# Side-chain swaps in a nanobody directed at Peptidase C26

Target, Peptidase C26 (possibly a single domain of the protein): MKKPVIGITPSHNTDNDDISARPTYLRAIEAAGGLSILLPLEVSGEDLKQLSKLCDGFLFSGGPDIHPFLLKEETHTQCGNVSMARDTMELSLLKLAVDARKPVLGICRGAQIINVGLGGDIYQDIPSQTETVFPIAHKQPYSCCLPSHHVDVRRDTLLYTIAEGKTEIAVNSSHHQAVRRIAPCLMASGHAPDGIIEALEMPDYPYLLALQWHPEYMWQTDTVSANIFKSFVDACQG

Starting nanobody (VHH): QVQLQESGGGLVQPGGSLRLSCAASGTDAMFLYVGWYRQAPGKERELVASINLFDNTDYAESVEGRFTISRDNVKNTLYLQMNSLKPEDTAMYYCRDFYQGSWGQGTQVTVSS

The two are predicted to dock like this:
């Protein structure tokens, strides 16, 4: 049986211009029955289109902050490192994926860039731009192999199916930016207890799931995390 | 590096129409998030219309229903169709690539009463 090919967006080290992918993504996809390919950043639109045709689906991986100009905003003082090359490539790839109606999985930064590309926006820094009764550590102070807060799961969503009908799941968290206004074609399928959007889906689409947490660190011990990658890879076969 | 060149400005009577064009050149020219600004004498530049790669558009209230932004990705050209022009639309019009921060040199639109 031929494995579906998953195109993964790379991390970009702006100090030395290297691109890479954390093994956690590759291992999660392999365990789910997929075959990974790391996509380059510096390619023409036509070359990216050719590369995208080799892939059965796309994983938009985690990484640094999104450049605030994509939000029509000046850079907030708490904004971290950005990569214009990564922003550009990922927006172009998202267009190609959506036009071809191929499965998309976004993780952490990947969820944010998907939302921004489709017309939404983000908080540049949660602690300075939101008010809550109990501040949740969205950048958890301990290992991402452990969950740190809950997500309320909306019934009758893709995430609800992945969660085997649970309306509350425990997730890890390592981010300071987050989805603020959802793109018109997306819907929220999961929220943290402080109201931060943790999961987005595209209802009139074969498979698009965008998650703010990092299931790639938890899939070996957490059923929901394993189900996320399995459902995504299964969608790439069909 | 993107180079932007506007054209299509001119003198028009109230109620008339103009179509502005902005041609992008350079090896990395791509309209990810682009738009039109205008600047009347003694005023700050203001955003008139914007469009992203997925054709999500946004318009200033003062031009909504009268102006239409569009693009041709094959020609790397951005357009602004301006209908029902008013004297208050008189300004220098600039195209901008929001992401790269590039500006064109502008094209003058004058609506004489």
């Amino acid at each position: 049986m031929k494995k579906p090919v998953i195109g993964i967006t790379p991390s970009h080290n702006t100090d030395n211009d290297d691109i890479s992918a954390r093994p956690t993504y590759l291992r999660a996809i392999e365990a789910a029955g997929g075959l990974s390919i790391l996509l380059p950043l510096e390619v023409s639109g036509e070359d990216l289109k050719q590369l995208s045709k080799l892939c059965d689906g796309f994983l938009f991986s985690g990484g640094p902050d999104i450049h605030p100009f994509l939000l029509k905003e000046e850079t907030h003082t708490q904004c971290g490192n950005v990569s214009m090359a990564r922003d550009t490539m990922e927006l172009s790839l998202l267009k190609l994926a959506v036009d071809a109606r191929k499965p998309v999985l976004g993780i952490c930064r990947g969820a944010q860039i998907i939302n921004v590309g489709l017309g939404g926006d983000i908080y540049q820094d949660i602690p300075s731009q939101t008010e809550t009764v109990f501040p949740i550590a969205h950048k958890q102070p301990y290992s991402c192999c452990l969950p740190s807060h809950h997500v309320d799961v909306r019934r009758d969503t893709l995430l609800y199916t992945i969660a085997e009908g649970k309306t509350e799941i425990a997730v890890n968290s390592s981010h300071h930016q987050a989805v603020r206004r959802i793109a018109p074609c997306l819907m929220a399928s999961g929220h943290a207890p402080d109201g931060i959007i943790e999961a987005l889906e595209m209802p009139d689409y074969p498979y698009l799931l965008a998650l703010q947490w990092h299931p790639e660190y938890m899939w070996q011990t957490d059923t929901v995390s394993a189900n996320i990658f399995k459902s995504f890879v299964d969608a790439c076969q069909g | 590096q993107v180079q932007l060149q506007e054209s299509g400005g001119g003198l028009v009577q109230p109620g008339g129409s103009l179509r502005l064009s902005c041609a992008a050149s350079g090896t990395d020219a791509m309209f990810l998030y682009v738009g039109w600004y205008r600047q009347a004498p003694g005023k700050e530049r203001e955003l008139v219309a914007s469009i992203n790669l997925f054709d999500n558009t946004d318009y200033a209230e003062s031009v909504e229903g009268r102006f239409t932004i569009s693009r041709d990705n094959v020609k790397n050209t951005l357009y602004l169709q301006m209908n029902s022009l008013k004297p208050e639309d008189t300004a220098m019009y600039y195209c901008r690539d929001f992401y790269q921060g590039s500006w064109g040199q502008g094209t003058q639109v004058t609506v004489s009463s």

The site on the target was largely helical. It comprised Phe69, Leu70, Met84, Asp87, Thr88, Leu91, Ser92, Leu94, Lys95, Val116, Gly117 and Leu118 in helices, with His67, Lys72 and Gly119 in loops. Residues are numbered sequentially along each chain, not by an antibody scheme.

All structures were computed, and every statement about binding rests on a prediction rather than a measurement. Each trial applied swaps to the best design so far, called the reference, and was compared with it. The first reference was the starting nanobody, which could not be placed reliably on the target.

## 1. M30Y/F54D

The double swap M30Y/F54D underperformed the reference in silico. It replaced the nanobody's flexible Met30 in CDR1 with an aromatic residue and its hydrophobic Phe54 in CDR2 with a small acid. Neither design had a dependable pose, so the loss could not be traced to a contact or to either swap.

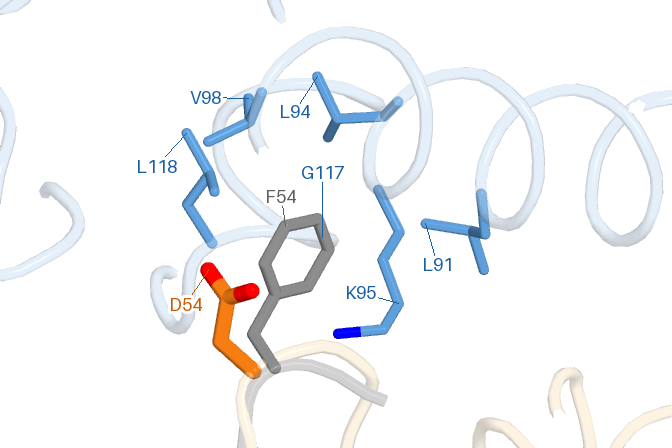
The F54D swap is shown with target Leu94, Lys95 and Leu118, the old side chain in gray, the new in orange and target residues in blue. These views use one predicted model apiece and draw its polar contacts as dashes; some don't hold up in repeat predictions, and the text doesn't count them.

## 2. F54Y

With F54Y alone, predicted affinity decreased. The swap kept the CDR2 ring and added only a hydroxyl. The binding mode remained uncertain, but the result suggested that polarity at the ring's tip was unwelcome.

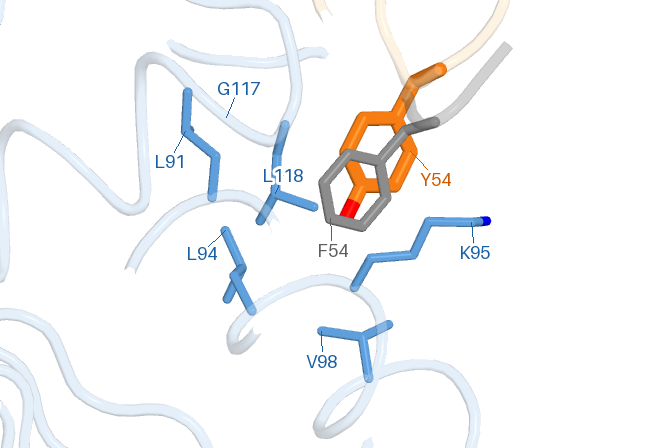
The F54Y swap is shown with target Leu91, Leu94, Lys95 and Leu118.

## 3. N56I

N56I left predicted affinity essentially unchanged. Exchanging a polar CDR2 amide for a branched hydrocarbon did not settle the nanobody on the target, and Asn56 was retained.

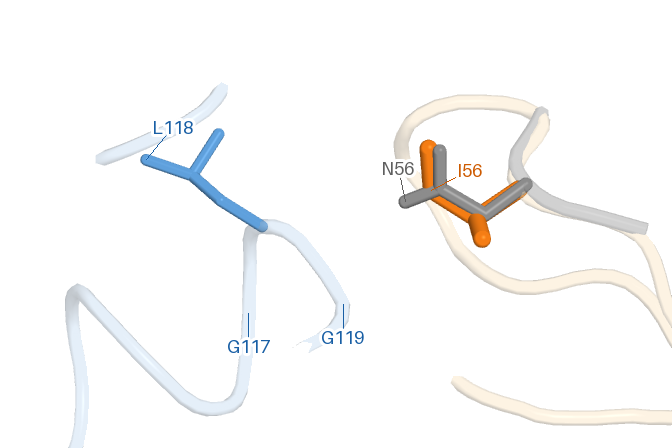
The N56I swap is drawn with target Gly117, Leu118 and Gly119.

## 4. M30L/F98W

The pair M30L/F98W matched the reference in silico. Both swaps preserved hydrophobic character, with a branched chain in CDR1 and a larger ring in CDR3. No reliable pose emerged, and neither was kept.

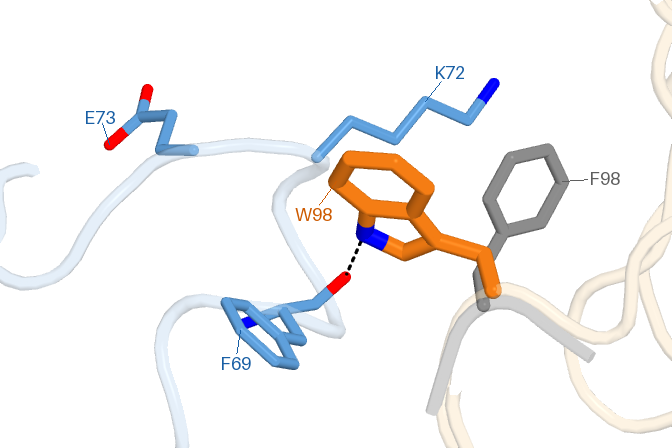
The F98W swap appears with target Phe69, Lys72 and Glu73.

## 5. F54V/Y99V

Predicted affinity decreased with F54V/Y99V. Aromatic residues in CDR2 and CDR3 both gave way to the much smaller valine. Lost packing surface was a plausible cause, although no trustworthy contacts were available to test this or to separate the swaps.

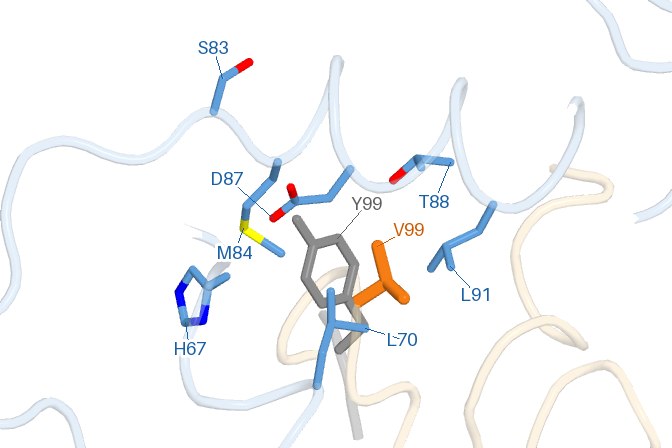
The Y99V swap is shown with target His67, Leu70, Met84 and Asp87.

## 6. M30H/N52Y

The M30H/N52Y variant underperformed in silico. It introduced a polar ring in CDR1 and replaced the compact Asn52 of CDR2 with a bulky one. Its placement was also uncertain, leaving the loss unexplained.

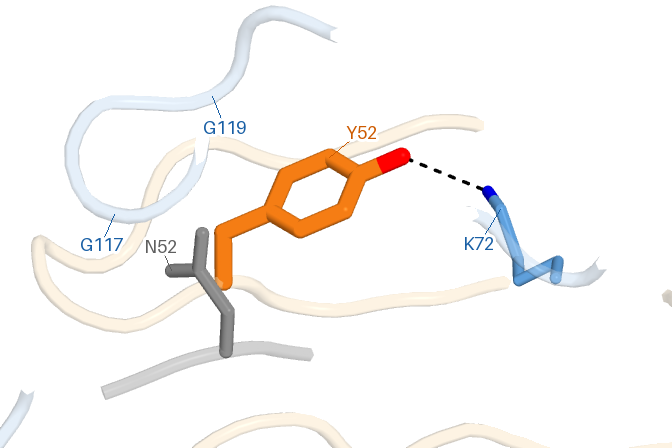
The N52Y swap is drawn with target Lys72, Gly117 and Gly119.

## 7. F54I

F54I decreased predicted affinity. Isoleucine preserved hydrophobicity but lacked the flat ring, and the pose was again unresolved. Every design that replaced Phe54 had now done worse, including those with isoleucine or tyrosine as the only change. By inference, the position favored a side chain that was both aromatic and nonpolar.

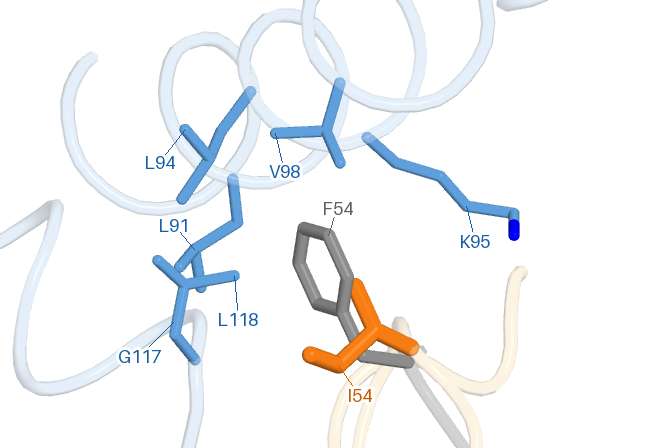
The F54I swap appears with target Leu91, Leu94, Lys95 and Leu118.

## 8. Y33F/Y99W

Y33F/Y99W performed on a par with the reference in silico. Unlike the reference, it had an interpretable pose. In CDR1, Phe33 lay against target Lys72. In CDR3, Trp99 rested on target His67, Leu70, Met84 and Asp87 and formed a hydrogen bond to Thr88. These plausible contacts brought no predicted advantage, so the starting nanobody remained the reference.

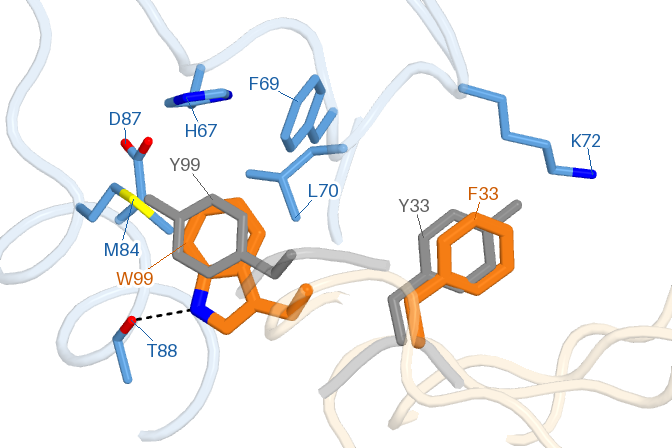
The Y99W and Y33F swaps are shown with target His67, Leu70, Lys72, Met84, Asp87 and Thr88.

## 9. L32I/Y99F

With L32I/Y99F, predicted affinity increased, and this design became the reference. Where its parent had no defined contacts, Ile32 of CDR1 packed against target Thr88 and Leu91, while Phe99 of CDR3 met Leu70 and Met84.

Both side chains thus found largely nonpolar partners. Removing the tyrosine hydroxyl may have suited the leucine and methionine surface, and moving the branch point at position 32 may have improved the fit against the helix. Neither swap was tested alone, so the gain belonged to the pair.

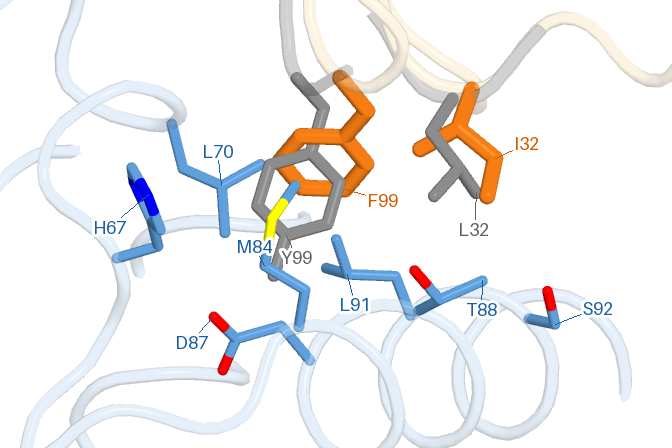
The Y99F and L32I swaps are drawn with target Leu70, Met84, Thr88 and Leu91.

## 10. M30P/Y33L

The CDR1 swaps M30P/Y33L outperformed the reference by a wide margin in silico, and both were carried forward. Met30 had only grazed target Ser92, and Pro30 made no persistent contact. Leu33 packed on target Leu70 and Lys72, as Tyr33 had. Elsewhere, the nanobody's Phe98 came to rest on Lys72, and Ile32 lost contact with Thr88.

These modest shifts did not account for so large a gain. Proline may have restricted the loop, or leucine may have fitted better against Leu70 and the hydrocarbon stem of Lys72, but the contributions could not be separated.

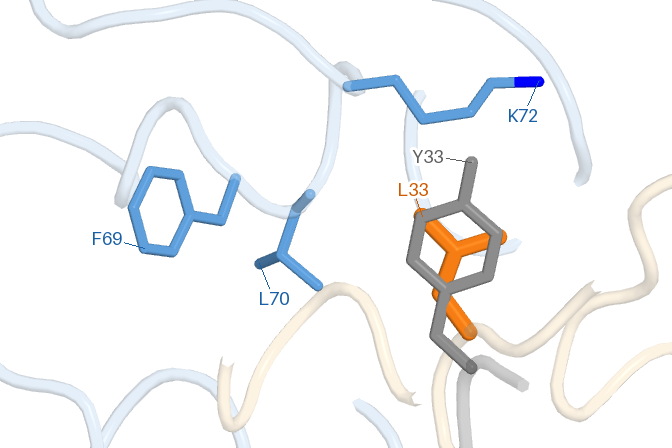
The Y33L swap is shown with target Phe69, Leu70 and Lys72.

## 11. F98I

Predicted affinity increased with F98I, which gave a new reference. Phe98 in CDR3 had packed on target Lys72, whereas Ile98 only brushed Phe69 and Lys72. Meanwhile, the nanobody's Ile32 regained its contact with Thr88.

The swapped residue therefore touched the target more lightly in the better design. A smaller side chain may have let neighboring loops settle more favorably, a reading compatible with the absence of any gain when tryptophan was tried here alongside M30L.

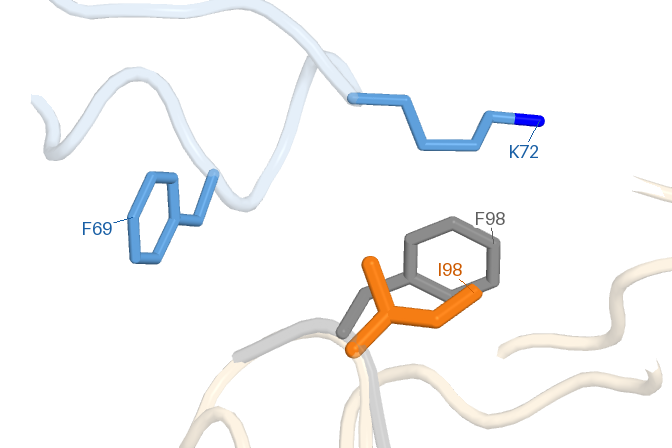
The F98I swap appears with target Phe69 and Lys72.

## 12. N56V

N56V made no appreciable difference to predicted affinity and was not adopted. Asn56 in CDR2 had formed hydrogen bonds to the backbone of target Leu118 and Gly119 and had packed on Gly119. Val56 kept only the packing. Together with the neutral N56I result, this suggested that the hydrogen bonds contributed little overall, perhaps because they merely replaced bonds to water.

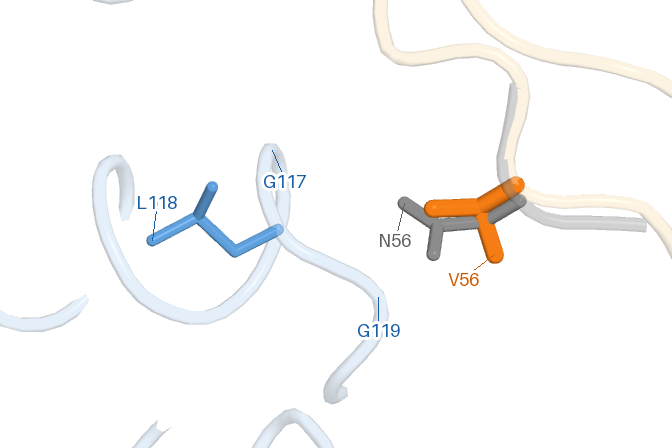
The N56V swap is drawn with target Gly117, Leu118 and Gly119.

## 13. S50E

S50E underperformed in silico, and the reference stood. Ser50 in CDR2 had formed a hydrogen bond with target Lys72, while Glu50 packed against that lysine and made a salt bridge with it.

Other contacts shifted as well. The nanobody's Asp28 reached target Ser44 and the Gly45 backbone, and Phe99 gained Phe69. However, Leu33 lost Leu70, and Asn56 lost its bond to Leu118 and its packing on Gly119. The longer, charged side chain may have displaced the interface at a cost that the salt bridge did not repay.

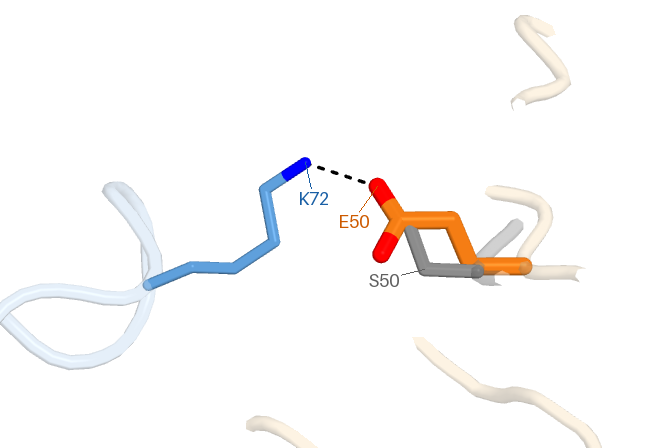
The S50E swap is shown with target Lys72.

## 14. P30E

Predicted affinity held steady with P30E, so proline stayed. Pro30 had no stable partner, whereas Glu30 formed a hydrogen bond to target Ser92. The new bond brought no net benefit. Equally, giving up proline carried no clear penalty, which weakened the idea that loop rigidity explained the gain from M30P/Y33L.

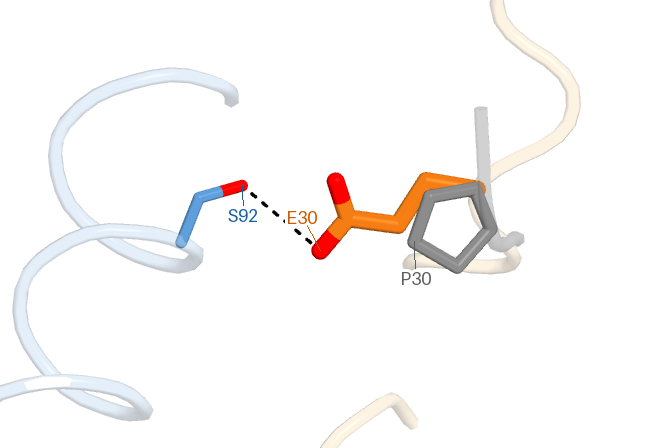
The P30E swap appears with target Ser92.

## 15. F99D/Q100V

The CDR3 swaps F99D/Q100V decreased predicted affinity sharply and were discarded. In the reference, Phe99 spanned target His67, Leu70, Met84 and Asp87, of which Asp99 retained only Leu70. Gln100 had lightly touched Met84 and Thr88, and Val100 skimmed only Met84. The nanobody's Leu33 also lost Lys72, while Phe54 gained target Val98.

Position 99 was the likelier source of the loss, since a broad ring gave way to a small acid near nonpolar residues and the like-charged Asp87. A contribution from Q100V could not be excluded.

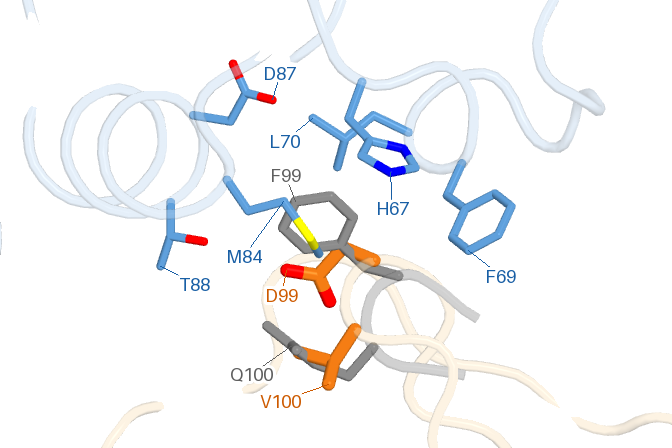
The F99D and Q100V swaps are drawn with target His67, Leu70, Met84, Asp87 and Thr88.

## The best design and the preferences of the site

The best design came from trial 11 and carried M30P/L32I/Y33L/F98I/Y99F. It far outperformed the starting nanobody in silico, although its modelled interface was only moderately confident.

Final nanobody: QVQLQESGGGLVQPGGSLRLSCAASGTDAPFILVGWYRQAPGKERELVASINLFDNTDYAESVEGRFTISRDNVKNTLYLQMNSLKPEDTAMYYCRDIFQGSWGQGTQVTVSS

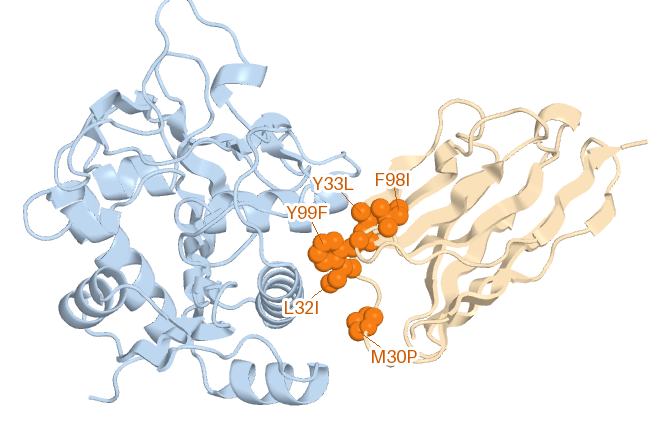
The final complex is shown with the target in pale blue, the nanobody in pale orange and the side chains that differ from the start as orange spheres.

The predictions favored nonpolar side chains at the main packing positions. The nanobody's Phe54 lay against target Leu94, Lys95, Gly117 and Leu118, with its neighbor Leu53 also on Lys95. Phe99 covered target His67, Leu70, Met84 and Asp87. Branched aliphatic residues completed the surface, with Ile32 on target Thr88 and Leu91, and Leu33 on Leu70 and Lys72. The evidence for positions 32, 33 and 99 came only from paired swaps, whereas the preference for isoleucine over phenylalanine at 98 was isolated.

Polar contacts accompanied this packing. Target Lys72 received a hydrogen bond from the small Ser50 and a salt bridge from Asp58, the latter never varied, while the nanobody's Asn52 bonded to the backbone of target Gly117. Position 56 tolerated the aliphatic residues tried, and position 30 accepted proline or glutamate about equally.

The predictions argued against replacing Phe54 or lengthening Ser50 to glutamate and, less directly, against a small or acidic residue at 99 or a bulky one at 52. Overall, they favored well-fitted hydrophobic packing over additional hydrogen bonds or salt bridges.